# Shaping a nanobody against an Amycolatopsis DUF2695 protein

The target was a DUF2695 domain-containing protein from Amycolatopsis, or possibly one domain of it. The site was a largely helical surface that mixed charged and hydrophobic side chains.

Target sequence: MPEATSDHNGLLNVLGISSRELESLLKFVDVRLCAEGCDNTLRHAEHWAEANDVGWPRLSDGLAESGAYCDCEIVANLASFFDAA

Starting nanobody, 125 residues: QVQLQESGGGLVQAGGSLRLSCTTSGFTTNNYILSWFRQAPGEEREFVGAILLDENIADYADSVKGRFTISRDNAKNTFYLQMNSLKTEDTAVYYCAARPLRFDRKDNNNEYDYWGQGTQVTVSS

Predicted starting complex, target first:
């Protein structure tokens, strides 16, 4: 059910992924930042997209539109999606 | 209370293998990153690898990639560091540690909240 898009949150539509996929992305990037840090690119997000068969061009455009131009910004800027409480 | 306890350290010859265990308790969620660190005498503590409890997502320091593997028991109370092709430079005290995921921690802090007491690994030539 596409209820996330019907509740006026455009983030999932902009990214082209589900809320479960967004959670998976954030978890993946967080773990990868432990070992290798952020090099001011989206390299970990790109790896996640490849591993999960998610289209990188749409995802990367959506991340940029959401203010995330590198992996650490993904975690910093998009985690609030899950702060619904 | 989250508590972590390492075991399985010991003496092993170079080229050998050893598996460390970290027994965990007190987790109320699976939203923790579990990590291994090590500290050799006179050195700063070094990140070895990390795993996310509920996703089997892992990453490793370059110095151990391809030789070390972190895994988790399906019972969810223990995670492991499988160390293969050991070298004398792997000699260190190994610690397990835990921190919440960054999106559960609003201060963007990378500090680990919980640490075990360490287990000695000695690799002889």
């Amino acid at each position: 059910m596409p209820e996330a898009t019907s509740d006026h949150n455009g983030l999932l539509n902009v990214l082209g992924i589900s809320s479960r996929e967004l959670e998976s992305l954030l978890k993946f990037v967080d773990v990868r930042l432990c070992a290798e840090g952020c090099d001011n690119t989206l390299r970990h997000a790109e790896h996640w997209a490849e591993a999960n068969d998610v289209g990188w061009p749409r995802l990367s455009d959506g991340l940029a539109e959401s203010g995330a131009y590198c992996d650490c910004e993904i975690v910093a800027n998009l985690a609030s999606f899950f702060d619904a409480a | 209370q989250v508590q972590l306890q390492e075991s399985g350290g010991g003496l092993v010859q170079a080229g050998g293998s050893l598996r460390l265990s970290c027994t965990t308790s007190g987790f109320t969620t699976n939203n923790y990153i579990l990590s291994w660190f090590r500290q050799a005498p006179g050195e700063e503590r070094e990140f070895v690898g990390a795993i996310l409890l509920d996703e089997n997502i892992a990453d490793y320091a370059d110095s151990v990639k391809g030789r070390f593997t972190i895994s988790r028991d399906n019972a969810k109370n223990t995670f492991y560091l499988q160390m293969n092709s050991l070298k004398t430079e792997d000699t260190a005290v190994y610690y397990c540690a835990a921190r919440p995921l960054r999106f559960d921690r609003k201060d963007n802090n990378n500090e680990y909240d919980y640490w075990g007491q360490g287990t000695q690994v000695t690799v002889s030539s």

All structures here were computed, so every effect on binding is a prediction rather than a measurement. Numbering runs sequentially along each chain, with no antibody scheme, and residues belong to the binder unless marked as the target's. Each variant was built on and compared with the best design so far, called the parent.

## The loops around target K27 and D30

R99Y, L101K and R102K together gave far weaker predicted binding than the parent. In CDR3, both arginines had formed salt bridges with target D30, while L101 lay against target K27. The variant could not be placed reliably. Removing the arginines and setting lysine beside lysine probably spoiled the charge match.

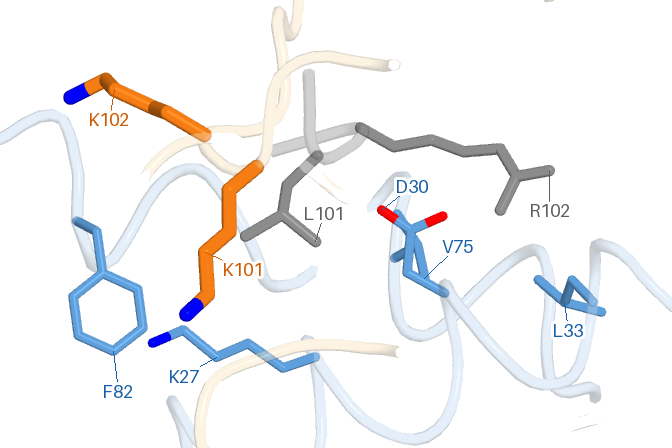
R102K and L101K, overlaid on the parent's pose, with old side chains gray, new ones orange and target residues, including K27, D30 and V75, blue. The close-ups each come from a single predicted structure, whose polar contacts are dashed; the text goes by what most predictions agree on, which may be fewer bonds.

Binding-wise, the D54N variant was predicted to be essentially unchanged, and it was not kept. Replacing this CDR2 acid with its neutral amide removed a salt bridge to target K27, suggesting that the pairing contributed little.

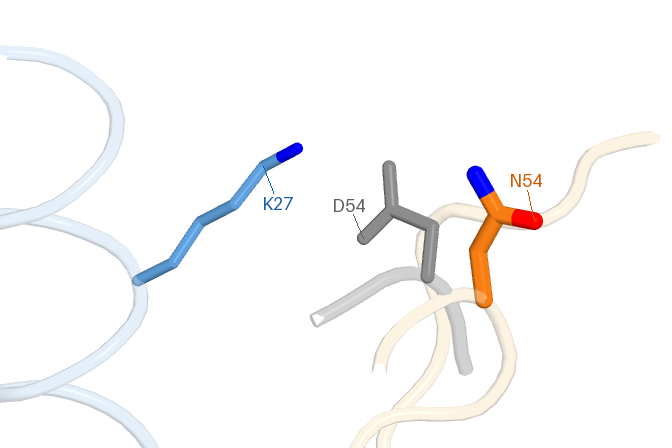
D54N beside target K27.

With I33Y and R102Y, predicted binding deteriorated sharply. I33 in CDR1 had rested on target D30, V31 and C34, while R102 touched target D30, L33 and V75. No dependable complex emerged. Rigid rings may have fitted these spaces poorly, but the two effects could not be separated.

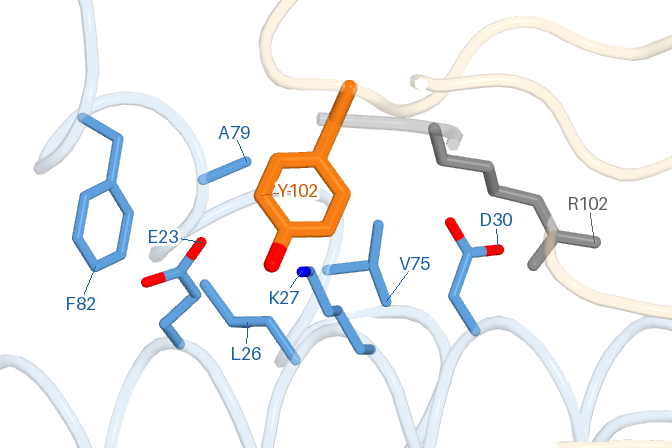
R102Y among target residues including K27, D30, V75 and F82.

What D54W, R99Y and R102K did to modelled binding was weaken it greatly. The original residues had made salt bridges to target K27 or D30, and the variant's position was uncertain. Keeping a positive charge at 102 was apparently not enough to support this combination.

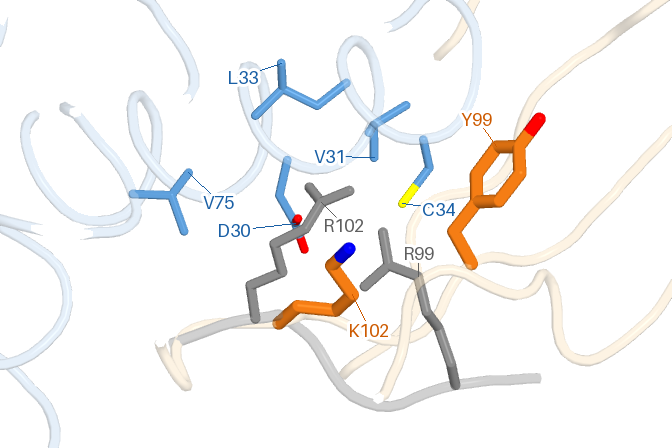
R102K and R99Y near target D30, V31, L33, C34 and V75.

## CDR2 along the target helix

Once A58V was made, the binder was expected to grip about as tightly as the parent, which stayed in place. A58 in CDR2 had only grazed target V31, and the larger valine found no lasting contact.

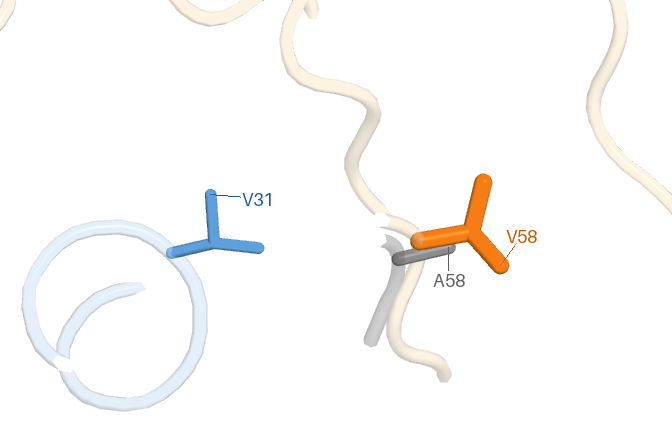
A58V beside target V31.

Predicted affinity for A58T was greatly improved, and this variant became the parent. Where alanine had brushed target V31, T58 made a backbone hydrogen bond to target R32, and neighbouring D59 shifted its packing from target A35 to V31. Threonine resembles valine in shape, so its hydroxyl probably made the difference, perhaps by settling the local backbone.

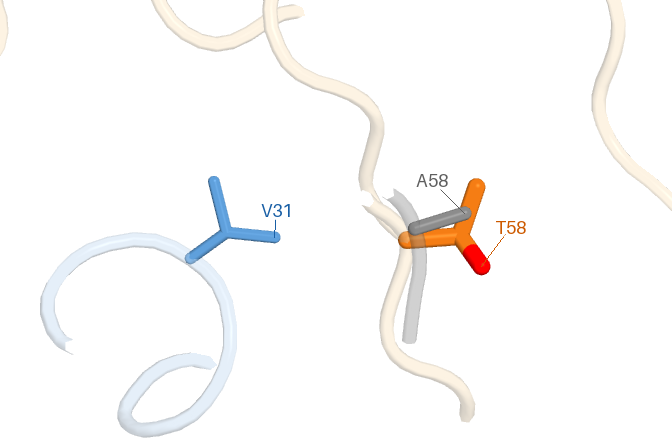
A58T beside target V31.

D54S, P100R and N109S together gave stronger predicted binding than the parent, and all were carried forward. Position 54 only skimmed target K27 before and after, and neither CDR3 position, 100 or 109, held a steady contact. The contacts did not explain the gain.

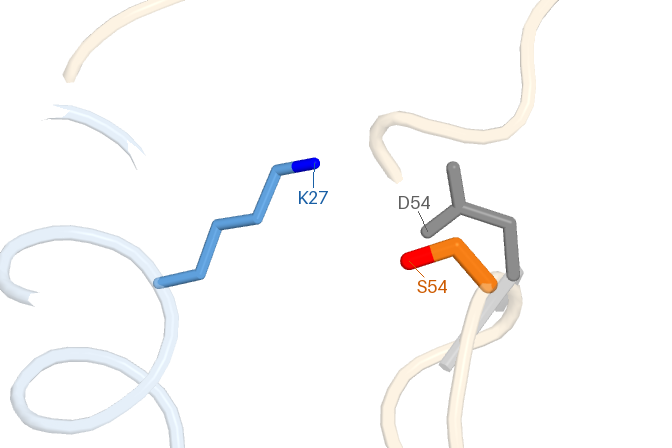
D54S near target K27.

In binding terms, the I33Y and D59E variant was predicted to be severely impaired. I33 had covered target D30, V31 and C34, while D59 packed against target V31 and R32 and hydrogen-bonded to the backbone of target A35. Both replacements were larger and may have crowded the helix, though no trustworthy pose was available to show it.

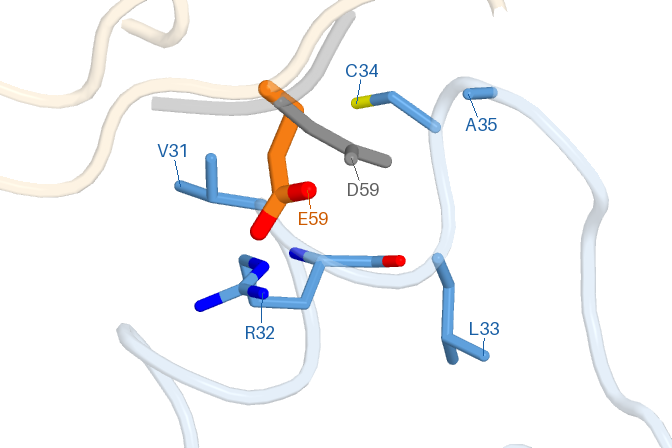
D59E, overlaid on the parent's pose, with target V31 through A35.

## CDR1 and its neighbours at the interface

With N31Y, I33L and R102W, computed binding fell steeply. In CDR1, Y31 lost a faint touch on target K27, and leucine at 33 no longer reached target D30. W102 kept the backbone hydrogen bond to target D30 and added packing on target L33 and C72, but could not form the salt bridge. F47 and A50 also left target C34, so the added bulk may have disturbed the wider fit.

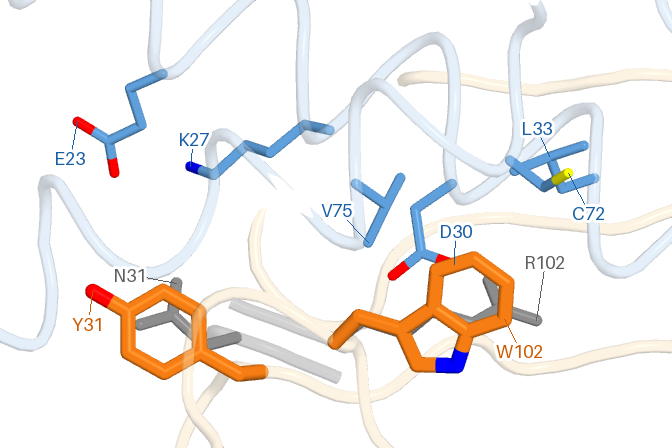
R102W and N31Y with target residues including K27, D30, L33 and C72.

The predicted effect of T29D, N31F and K106E was to leave binding about as it was, so the parent remained. F31 packed against target K27, while position 29 stayed out of contact. In CDR3, E106 lost lysine's contact with target D83, and R102 lost its salt bridge. Gains and losses may have cancelled.

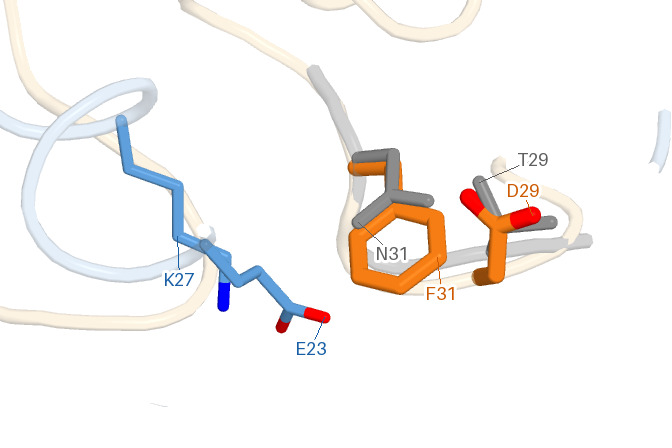
N31F and T29D with target E23 and K27.

Once I33L, D59P and L101F were made, the modelled grip was far looser. Leucine at 33 retained target V31 but lost target D30 and C34. Proline, with no polar side chain, gave up the hydrogen bond to target A35. F101 kept the same partners, target K27 and D30, making the other mutations likelier causes.

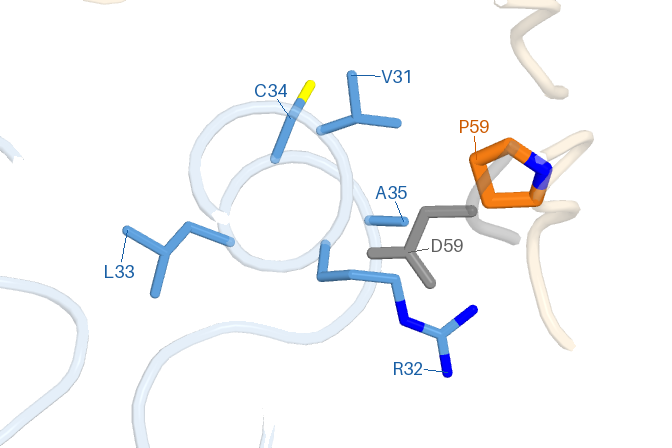
D59P alongside target V31 through A35.

Predicted affinity for T29D with D104L was improved, and both entered the parent. Neither position touched the target steadily, before or after. Elsewhere in CDR3, N108 gained a hydrogen bond to the backbone of target V75, while R102 lost its salt bridge to target D30. Leucine at 104 may have reshaped that loop, although neither mutation was tried alone.

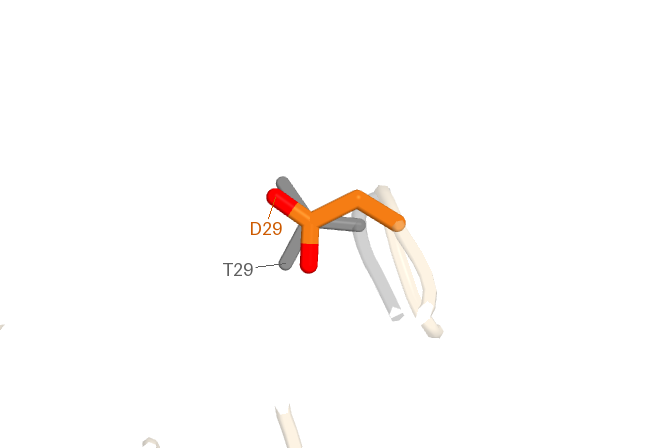
T29D, with no target residue close enough to draw.

## CDR2 and CDR3 across the site

L52H, S54Y and Y112F gave much weaker predicted binding than the parent. L52 in CDR2 had nestled against target K27 and V31, whereas S54 and CDR3's Y112 just brushed target K27 and C34, respectively. The variant had no convincing placement. Polar histidine may have been a poor substitute for leucine on that hydrophobic patch.

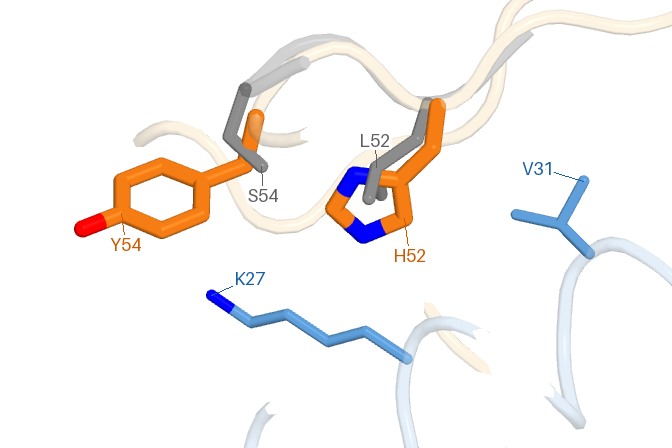
L52H and S54Y near target K27 and V31.

Binding-wise, the L104V variant was predicted to be impaired. Neither side chain held a target contact, yet N108 lost its hydrogen bond to target V75. New contacts, including the restored R102 salt bridge, did not compensate. Shorter, beta-branched valine plausibly favoured a less suitable CDR3 shape.

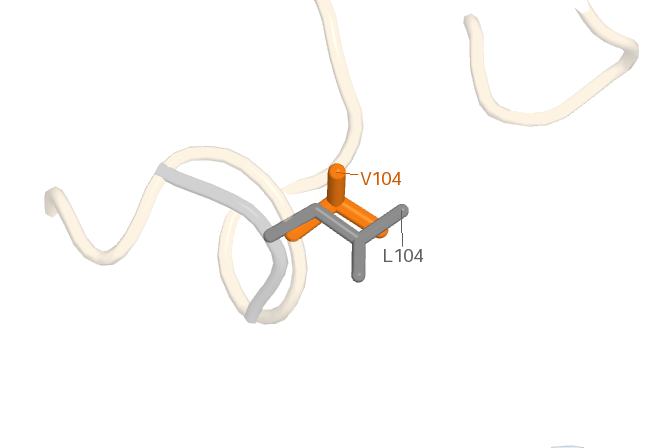
L104V, with no target residue close enough to draw.

With E55D and N108P, predicted binding deteriorated greatly. Position 55 in CDR2 had no stable contact with either acid. N108 had hydrogen-bonded to target V75 and packed against target A76, and proline did neither. Its inability to donate a hydrogen bond, or its restricted backbone, may explain the loss.

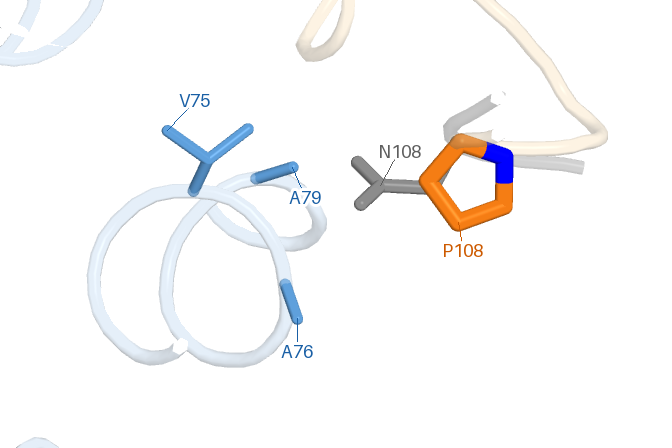
N108P near target V75, A76 and A79.

What R102Y alone did to computed binding was weaken it severely. Tyrosine preserved the backbone hydrogen bond to target D30 but traded packing there for target A76. Across the interface, D59 lost its hydrogen bond to target A35 and approached the like-charged target E36. Since the parent already lacked the R102 salt bridge, arginine's long, flexible shape probably mattered beyond its charge.

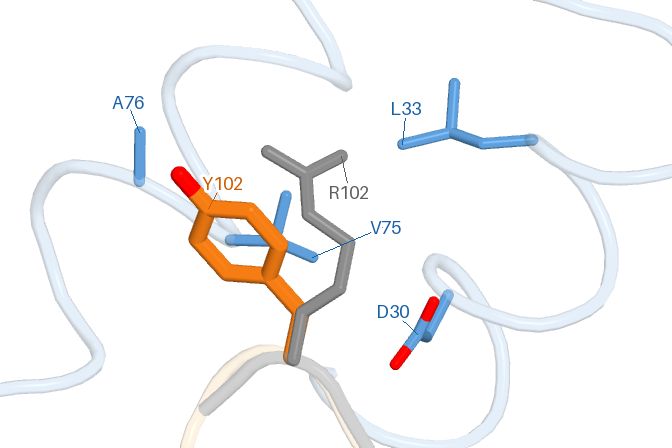
R102Y with target D30, L33, V75 and A76.

Once E55D, N56D and N110R were made, the binder was expected to hold on more loosely than the parent. None of these positions had been in steady contact. D55 now grazed target K27, D56 stayed clear, and R110 in CDR3 hydrogen-bonded to the backbone of target L33. However, N108 lost its bond to target V75, possibly the more valuable one.

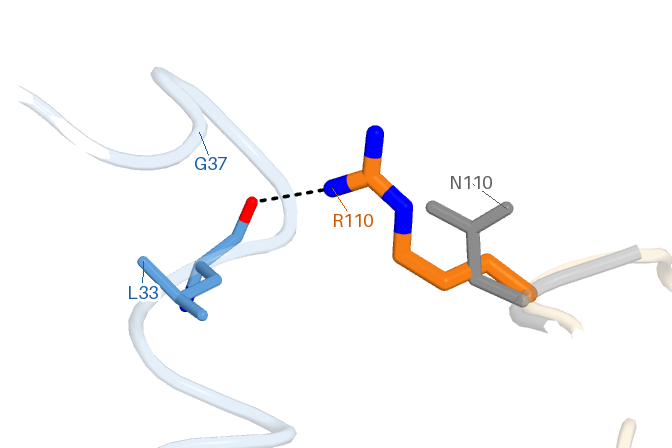
N110R near target L33 and G37.

Predicted affinity for L52I with N108D was badly compromised. I52 still packed against target K27 and V31, but D108 lost hold of target V75 and A76, and I33 came away from target D30 and C34. Aspartate lacks asparagine's amide donor, a plausible reason it could not engage the target backbone.

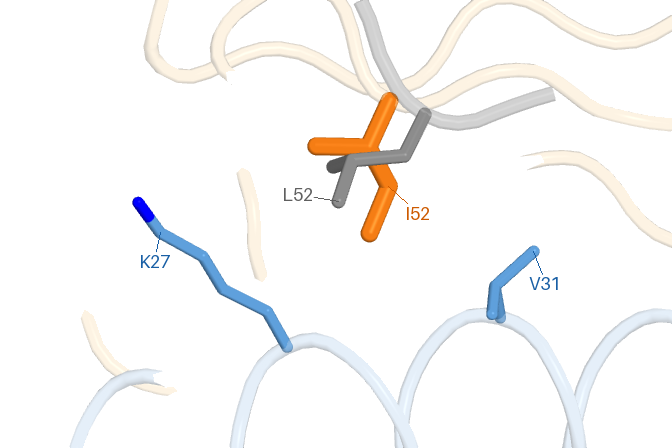
L52I beside target K27 and V31.

L53I, T58I and N108D were far weaker than the parent in predicted binding. Position 53 in CDR2 remained out of contact, and D108 again lost target V75 and A76. I58 exchanged the backbone hydrogen bond to target R32 for glancing contacts, while D59 lost its bond to target A35. This fitted a preference for threonine at 58, though the blame could not be divided.

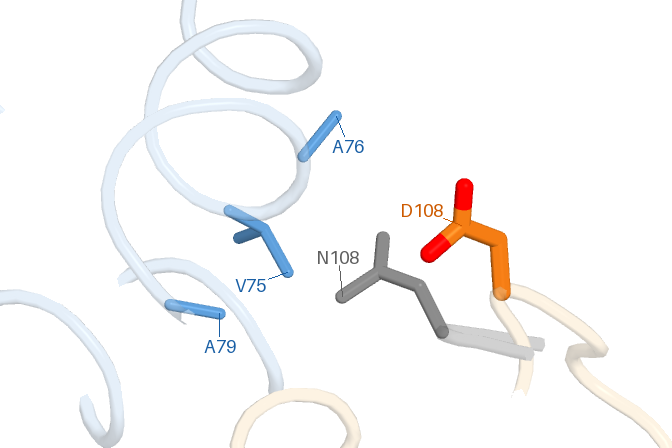
N108D near target V75, A76 and A79.

## The whole interface

The best design came from the T29D and D104L variant, which also carried A58T, D54S, P100R and N109S. It had a confidently modelled interface and was predicted to bind far better than the starting nanobody.

Final sequence: QVQLQESGGGLVQAGGSLRLSCTTSGFTDNNYILSWFRQAPGEEREFVGAILLSENITDYADSVKGRFTISRDNAKNTFYLQMNSLKTEDTAVYYCAARRLRFLRKDNSNEYDYWGQGTQVTVSS

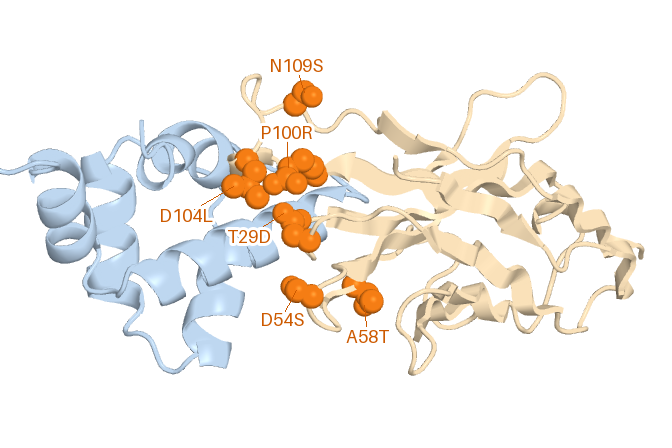
The final complex, with the target pale blue, the binder pale orange and side chains changed from the start as orange spheres.

The predictions favoured aliphatic side chains at I33, L52 and I57 around target V31, with F47 and A50 covering target C34. Beside them, threonine at 58 gave the only large gain traced to a single mutation, and D59 supplied a short polar link to the target backbone. In CDR3, the favoured arrangement put arginines 99 and 102 at target D30, hydrophobic L101 and F103 along target K27, and asparagine 108 at the backbone of target V75. Leucine did better than valine at 104, despite making no steady contact.

The predictions argued most directly against tyrosine at 102. Every variant that replaced R102, I33, L52, D59 or N108 fared far worse, although nearly all carried other mutations too. Extra aromatic bulk and additional salt bridges were unreliable routes to improvement, and the models favoured close packing along the helix, supported on either side by hydrogen bonds involving the backbone.